The starting design is a 74-residue minibinder whose two helices lie across a loop-rich surface of its target, an amidohydrolase-related domain-containing protein from Alphaproteobacteria.

Target: METPVLERSQEKAQTQGVVDCDVHPAFSRPDQLLDYLPERWKSHVRDYAIRSANPLYGTLPYPRMTPGNGMRRDSWPPNGGPPASDLDFLREQLLDQCNIDYGILQPLAAGSMAFNQELGAALCAALNDWQIDKWAGPEPRLKASICISQEDAKESVAEIDRRVTDRRFAQIAMPPRTMEPCGRRRYWPIYEAAEHYGLPIGLHTSAFGYRANTPSGWTSFYLEEHYAASNSLQTVLTSMILEGVFEQFPKLKIVLVEGGFSWLPSLVWRLDREWKRMKSEVPHVKRKPSEYVRENFWYTTQPIEEPENNRHLLDILRWIGTDRLMFSTDYPHWDFDDPRYAFKVPLMPVERAAIFRDNAVALFGLQ

Starting binder: SKEEFYEIEKAFNKAAAKAFDANFAQQRMLAKSDDAEETPEYQRLQREEWAASDEALDLFLQLVAMFDGGVDLR

Folding the sequences together gives this model.
Amino acid sequence: METPVLERSQEKAQTQGVVDCDVHPAFSRPDQLLDYLPERWKSHVRDYAIRSANPLYGTLPYPRMTPGNGMRRDSWPPNGGPPASDLDFLREQLLDQCNIDYGILQPLAAGSMAFNQELGAALCAALNDWQIDKWAGPEPRLKASICISQEDAKESVAEIDRRVTDRRFAQIAMPPRTMEPCGRRRYWPIYEAAEHYGLPIGLHTSAFGYRANTPSGWTSFYLEEHYAASNSLQTVLTSMILEGVFEQFPKLKIVLVEGGFSWLPSLVWRLDREWKRMKSEVPHVKRKPSEYVRENFWYTTQPIEEPENNRHLLDILRWIGTDRLMFSTDYPHWDFDDPRYAFKVPLMPVERAAIFRDNAVALFGLQ
Amino acid sequence: SKEEFYEIEKAFNKAAAKAFDANFAQQRMLAKSDDAEETPEYQRLQREEWAASDEALDLFLQLVAMFDGGVDLR
């Protein structure tokens, strides 16, 4: 009755592929971005000594006191380039060793900080071309993020329009530390485009942006900046909900990247209670804030928060909804979460499959 | 003024480039040796990076203040 096929099926059930929602590709040379810029901008970039699309990236105050310059000690490729600058080594070290079916690229050197709107758009377009040429083109397991110069909503929409038919882009990448709170109307054309195309927007916490990560100014220490990574993401969530973004764009999908998630219960409990008391201030917000949190937000897991009692983490995950959490590594950084060893909570098999793969497959439209 | 903004922006980018290039040099040293961070040359590059980063931040804050003050860059 039963055939050898059953035995082979049991062998294949021993491993499950992972979707890694936070992979940071790097330039192999300081000036690599020039290869992708139109000639009219190359002389400007040289004259202004521009090294990246975001000139503050990696300079303030982020890399100070970081062991190994913020990288895994074993992540330098054999050819001697920077961590995550060599595709073959990334294939071996991340994609093959960690059984990654899909990695979502999160470039940290976006053109989002340029005051010159035409330059910012050109830098973002160059970065998008770079992602395809060096990463998502030659490696189908890697998916790119559409980098946009978000302070110029018109050019951002144009870039989204140009890229959306290329299935190698999985999301839009936007920094959380915008010139104004991100729920403000100046960003709404971007949200309209994202909703129209069904593309998620990934907001990656980072040291770069127009505004300090604290109300009192820029931090003094890497530990301080890294610990407080959720500050900007909490303000993203609050601003978008209370400005009425999800009433206007009810299908918009937001991914909060690398900012933790255990802060959600306390923030959302407070938001719901205060909303009930002060509805008249925000008549455009038609539902409890928690309903938008449940419907419009997803969260990546790295760095996984590890309370002394792992059941506390499990309770928080289930309060948020395990269908809203997506595994991530933050490759190649020093606080890498290895999917083989990360997540010590006693997840049900369906919860583990959701967090490590199926939620991201559904959200990003992966196969 | 617009011209003043662009002069400060150019200075900002030059300082940021010094920080970036010093950081890149540190990364190349790390690629070659597990002990790179303990060498005087690495530590010199790190101080150079931090000094350039502090200058870049000061200039960036001037640019943000001018932008908030209504300078028309369009």

Hydrophobic binder side chains gather around the target's Phe115, while acidic ones pair with its Arg51, Arg64, Arg73 and Arg211. All structures and binding outcomes here are computed, not measured.

Round 1: what do Asp21→Glu, Phe67→Tyr and Asp68→Gln do to the binder? The aspartates form salt bridges with target Arg51 and Arg211, and the phenylalanine rests against target Phe115 and Met179.

Result: predicted affinity falls, so the starting design remains the current lead. Glu21 and Tyr67 keep their partners, but Gln68 touches Arg211 without pairing charges, a plausible cost.

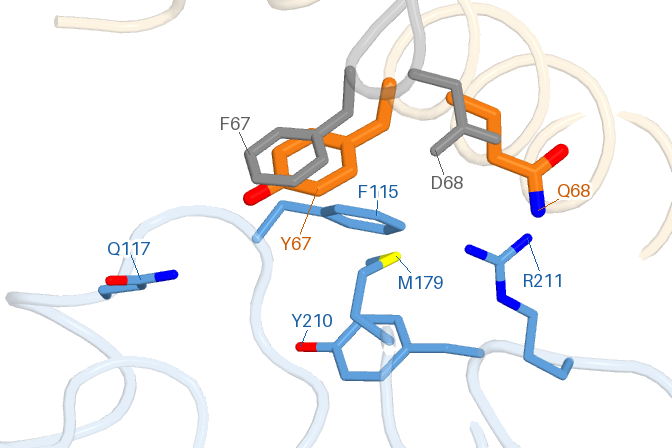
Phe67→Tyr and Asp68→Gln near target Phe115, Met179 and Arg211, with old side chains gray, new ones orange and target residues blue. These views use one predicted model apiece and draw its polar contacts as dashes; a bond that most other predictions lack is treated as absent in the text.

Round 2: how about Ala17→Thr, Phe20→Tyr, Gln27→Leu and Leu57→Met? On the target, the alanine meets Ala49 and Arg51, the phenylalanine Pro30 and Arg51, and the leucine Leu60. The glutamine grazes the area around Trp76.

Result: computed binding is about level, and the current lead stays. In a shifted pose, Leu27 meets target Asn69 and Trp76 and Met57 finds Tyr62, but Tyr20 makes little contact. Gains and losses may cancel.

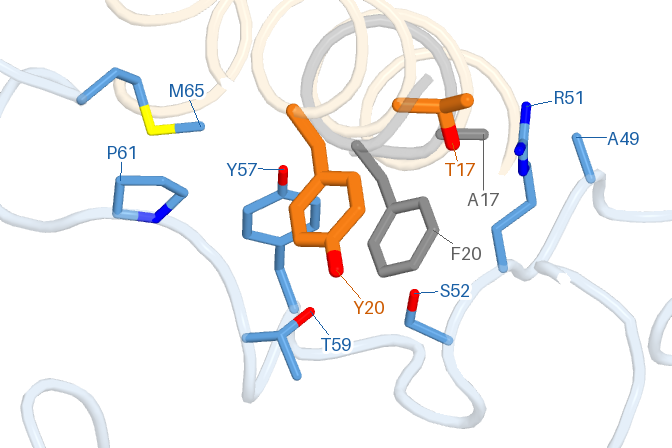
Phe20→Tyr and Ala17→Thr near target Arg51, Tyr57 and Thr59.

Round 3: what follows from Phe24→Met, Leu57→His and Phe67→His? Phe24 lies against target Arg29, Pro30 and Pro82, Leu57 against Leu60, and Phe67 against Phe115 and Met179.

Result: this design is predicted to bind better and becomes the current lead. The binder repositions, with Met24 on target Trp76 and His57 on Pro61 and Trp218, while His67 keeps its neighbors. Contact with the broad tryptophan rings may help, though no mutation can take sole credit.

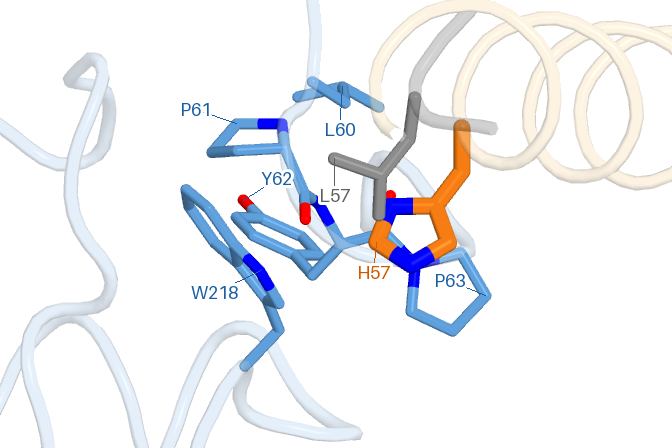
Leu57→His beside target Leu60, Pro61 and Trp218.

Round 4: what about Gln27→Trp and Ala31→Thr? The glutamine touches target Gly70 and hydrogen-bonds to the Met71 backbone, and the alanine contacts target Arg73 and Trp76.

Result: a predicted loss, and neither is kept. Trp27 spreads over target Pro67, Gly68, Met71 and Trp76 but lacks the hydrogen bond, and Thr31 loses Arg73. Extra bulk may fit poorly here.

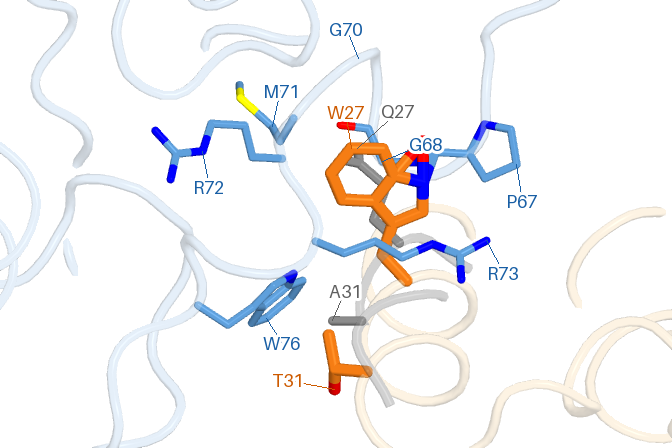
Gln27→Trp and Ala31→Thr near target Met71, Arg73 and Trp76.

Round 5: how do Glu9→Met and Ser33→Glu fare? The glutamate only brushes target Tyr48 and Phe115, and the serine, in a loop, has no consistent partner.

Result: computed binding goes down, so both are dropped. Met9 settles against Tyr48, Glu33 finds no partner, and binder Phe12 leaves target Thr59. These contacts do not clearly explain the loss.

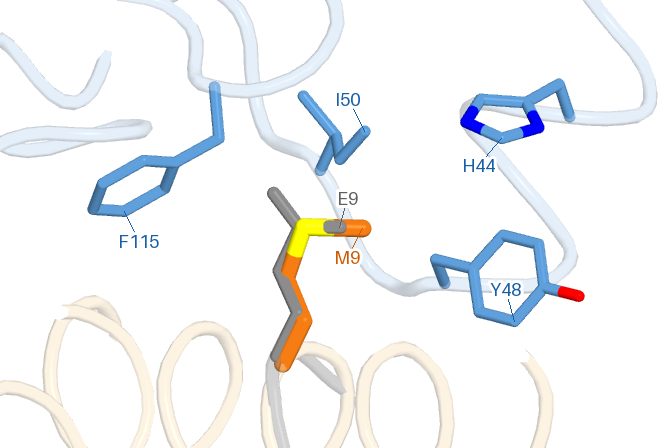
Glu9→Met beside target Tyr48 and Phe115.

Round 6: what happens with Gln27→Ala and Gln46→Phe? Gln27 still engages target Gly70 and Met71, while Gln46, on the second helix, makes no lasting contact.

Result: predicted affinity rises, and both carry forward. Ala27 tucks against target Trp76, and Phe46 reaches target Pro63 and Met65. The added hydrophobic contact may outweigh the glutamine's lost hydrogen bond.

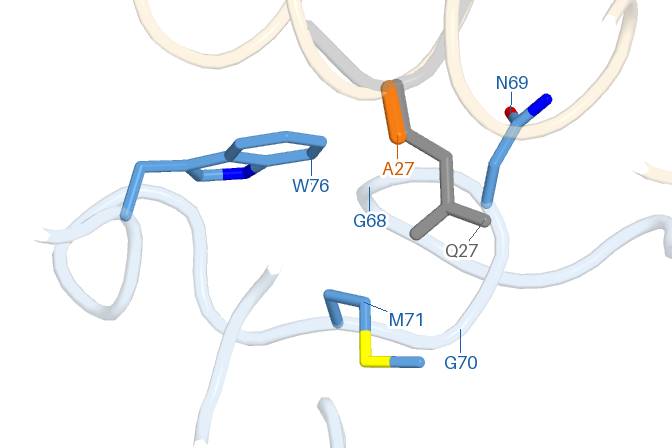
Gln27→Ala near target Gly70, Met71 and Trp76.

Round 7: where do Asn13→Ala and Tyr42→Glu take the design? The asparagine hydrogen-bonds to the target's Tyr48 backbone and touches Ala49 and Ile50. The tyrosine hydrogen-bonds to target Asn69.

Result: the variant is inferior by the score and is set aside. Ala13 touches Tyr48, but its methyl group cannot hydrogen-bond, and Glu42 disengages. Either missing bond could matter.

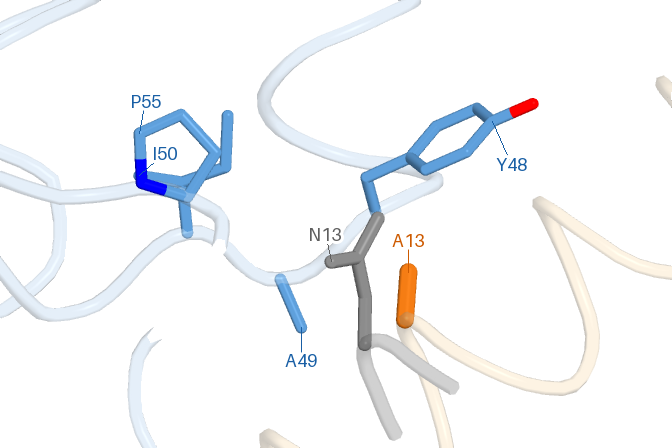
Asn13→Ala beside target Tyr48, Ala49 and Ile50.

Round 8: what comes of Glu49→His and Phe60→Tyr? The glutamate touches target Pro63 and hydrogen-bonds to Tyr57 and the Arg64 backbone. The phenylalanine sits among target Thr59, Phe115 and Trp218.

Result: predicted affinity is essentially unchanged, and the current lead stands. His49 retains only Pro63, while Tyr60 keeps the ring's contacts and bonds to the target's Gly209 backbone. Either aromatic ring seems to fit.

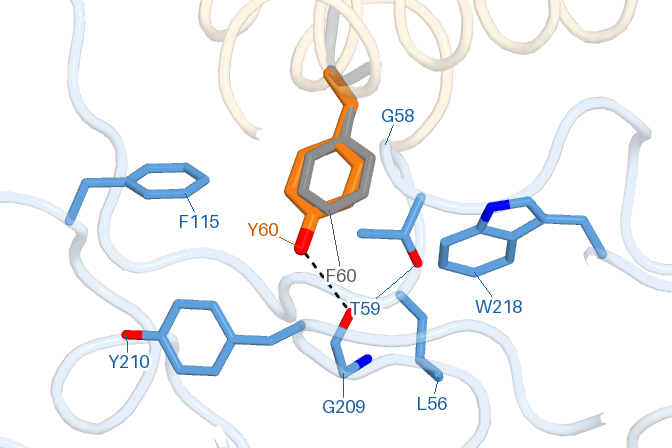
Phe60→Tyr among target Thr59, Phe115, Gly209 and Trp218.

Round 9: how do Glu9→Tyr, Lys14→Glu, Glu49→Asn and Arg74→Phe play out? Glu9 and Lys14 skim target Tyr48 and Ala49, respectively. Glu49 engages target Tyr57, Pro63 and Arg64, and Arg74, in the binder's tail, has no stable partner.

Result: a predicted gain, and all four join the current lead. Tyr9 meets target Ile50, Glu14 meets Ala49, Asn49 keeps Pro63, and Phe74 reaches Asn116 and Glu118. Binder Asn23 also gains hydrogen bonds to target Asn69. Recruiting underused positions probably helps.

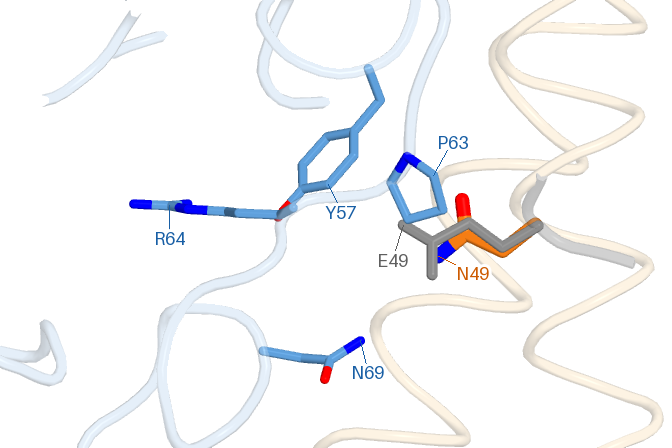
Glu49→Asn near target Tyr57, Pro63 and Arg64.

Round 10: what about Ala17→Glu, Phe20→Glu, Asn23→Ser and Ala27→Met? The alanines contact target Arg51 and Trp76, the phenylalanine lies on target Ala53 and Tyr57, and the asparagine hydrogen-bonds to Tyr57 and Asn69.

Result: predicted affinity falls sharply, and none is kept. Glu17 and Met27 retain their partners, but Glu20 loses Ala53 and Ser23 falls out of contact. Serine may be too short, and a charge may substitute poorly for a ring.

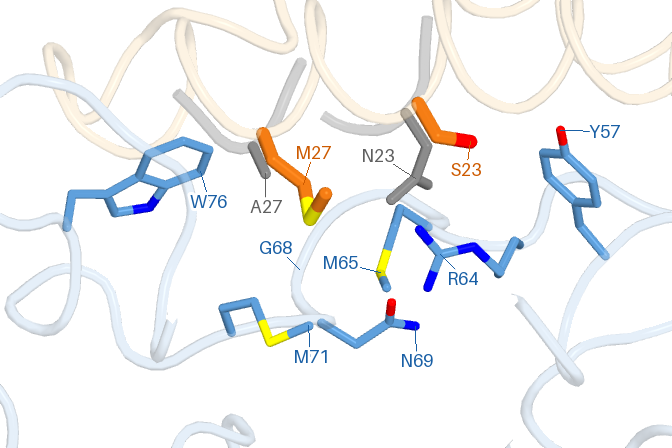
Asn23→Ser and Ala27→Met near target Tyr57, Asn69 and Trp76.

Round 11: what is the effect of Phe20→Ala and His57→Asn? Phe20 leans on target Ala53 and Tyr57. His57 hydrogen-bonds to the target's Thr59 backbone and nestles against its Leu60, Pro61 and Trp218.

Result: the variant is predicted to bind far worse and is discarded. It cannot be placed reliably on the target, so its contacts are unknown. Removing both rings may strip away central support.

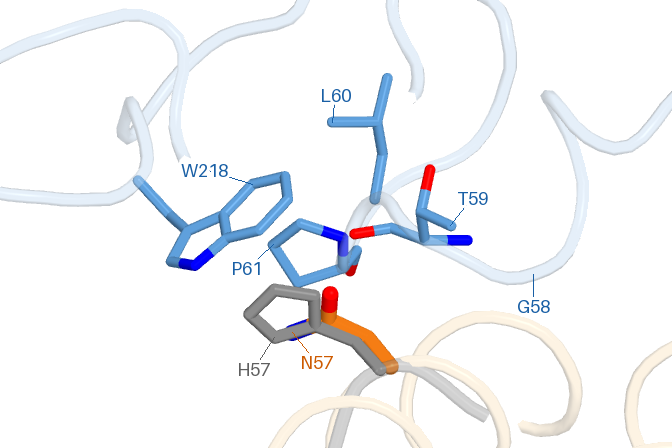
His57→Asn, overlaid on the current lead's pose, near target Thr59, Pro61 and Trp218.

Round 12: how do His57→Phe and His67→Glu compare? His57 holds the same backbone bond, and His67 touches target Phe115 and Met179.

Result: computed binding goes down, so both histidines stay. Phe57 keeps target Pro61 and Trp218, but its ring cannot hydrogen-bond to Thr59. Glu67 puts a charge against its hydrophobic neighbors. Either could be responsible.

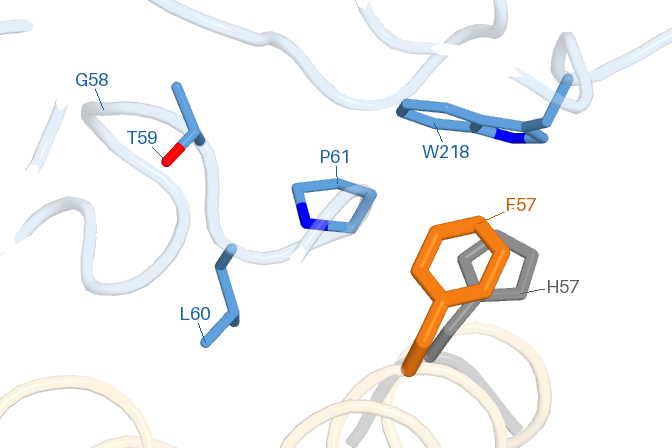
His57→Phe beside target Thr59, Pro61 and Trp218.

Round 13: what do Val64→Asp and Asp68→Tyr bring? The valine contacts target Phe115, and the aspartate pairs with target Arg211.

Result: a large predicted loss, leaving the current lead in place. The pose moves, Asp64 hydrogen-bonds to target Trp218, and Tyr68 to Arg211. These bonds apparently cannot replace a hydrophobic contact and a salt bridge.

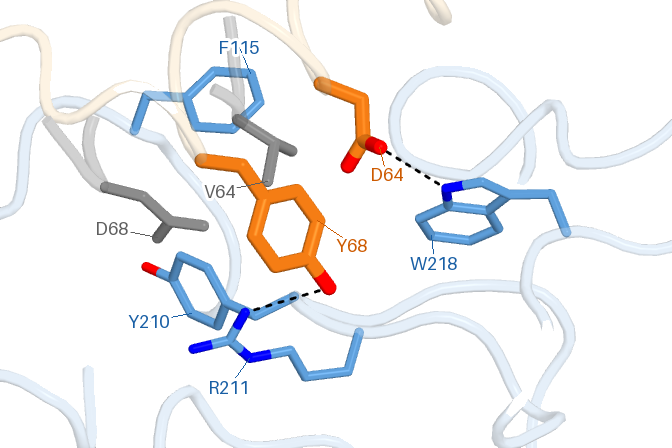
Val64→Asp and Asp68→Tyr near target Phe115, Arg211 and Trp218.

Round 14: what happens with Gln26→His, Leu63→Phe, Val64→Glu and Phe74→Leu? The glutamine grazes target Asn69, the leucine and valine touch target Phe115, and the phenylalanine meets target Asn116 and Glu118.

Result: the variant is far inferior by the score and is dropped. In an altered pose, His26 finds target Met65 and Phe63 adds Leu56, but Glu64 leaves Phe115 and Leu74 keeps only Glu118. An acid at binder position 64 is again a suspect.

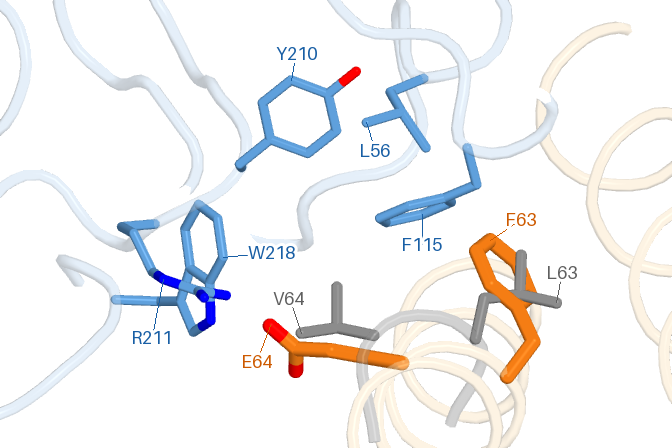
Val64→Glu and Leu63→Phe near target Leu56, Phe115 and Trp218.

Round 15: how about Tyr6→Ala, Phe20→Met, Phe60→Ser and Leu73→Lys? Tyr6 engages target His44, Tyr48 and Asn116, and Phe20 target Ala53 and Tyr57. Phe60 and Leu73 both touch target Phe115, among other residues.

Result: computed binding goes down steeply, and none carries forward. The binder shifts, Met20 moves to target Arg51, and the other new residues make only glancing contact. Losing so much nonpolar surface is the likely cause.

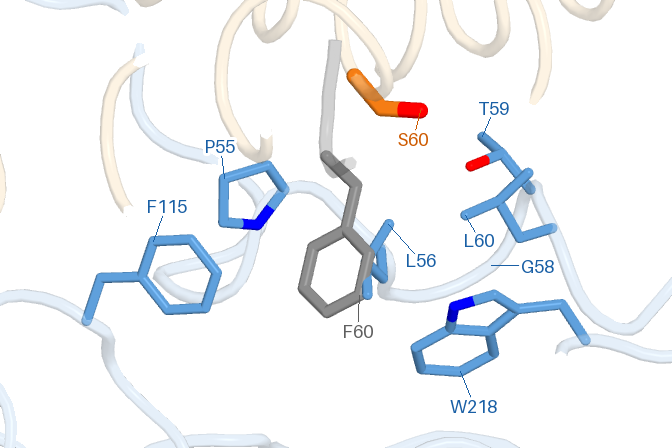
Phe60→Ser near target Thr59, Phe115 and Trp218.

The best design combines the mutations of rounds 3, 6 and 9. It has a confidently modelled interface and is predicted to bind far better than the start.

Final binder: SKEEFYEIYKAFNEAAAKAFDANMAQARMLAKSDDAEETPEYQRLFRENWAASDEAHDLFLQLVAMHDGGVDLF

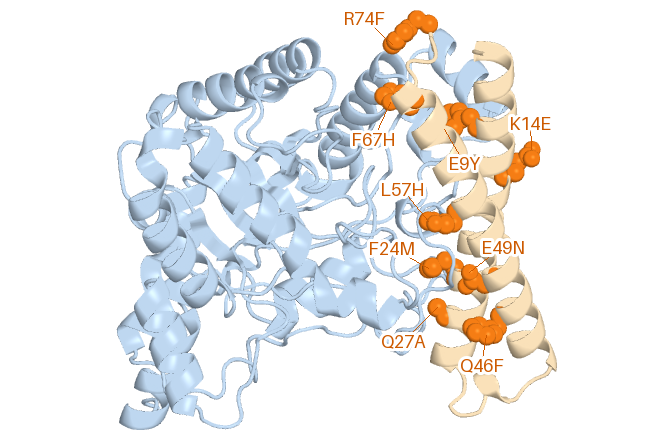
The final complex, with the target pale blue, the binder pale orange and side chains that differ from the start as orange spheres.

What does this target want? Mutations came in groups, so single-position lessons are inferences. The predictions favor hydrophobic cover for target Phe115, supplied by binder Phe5, Leu63, Val64, Leu73 and an aromatic ring at 60. In the middle of the interface, they favor an aromatic at binder position 20 and histidine at 57, which combines ring contact with a hydrogen bond to the target's backbone.

Around that core, the favored binder places Met24 and a small Ala27 against target Trp76 and extends its reach with aromatics at 9, 46 and 74. It keeps hydrogen bonds from its Asn13, Asn23 and Tyr42, and acids at 21 and 68 facing target Arg51 and Arg211. The predictions argue against acids at binder positions 20, 64 and 67, small residues at 20 and 60, and trading an established hydrogen bond or salt bridge merely for bulk.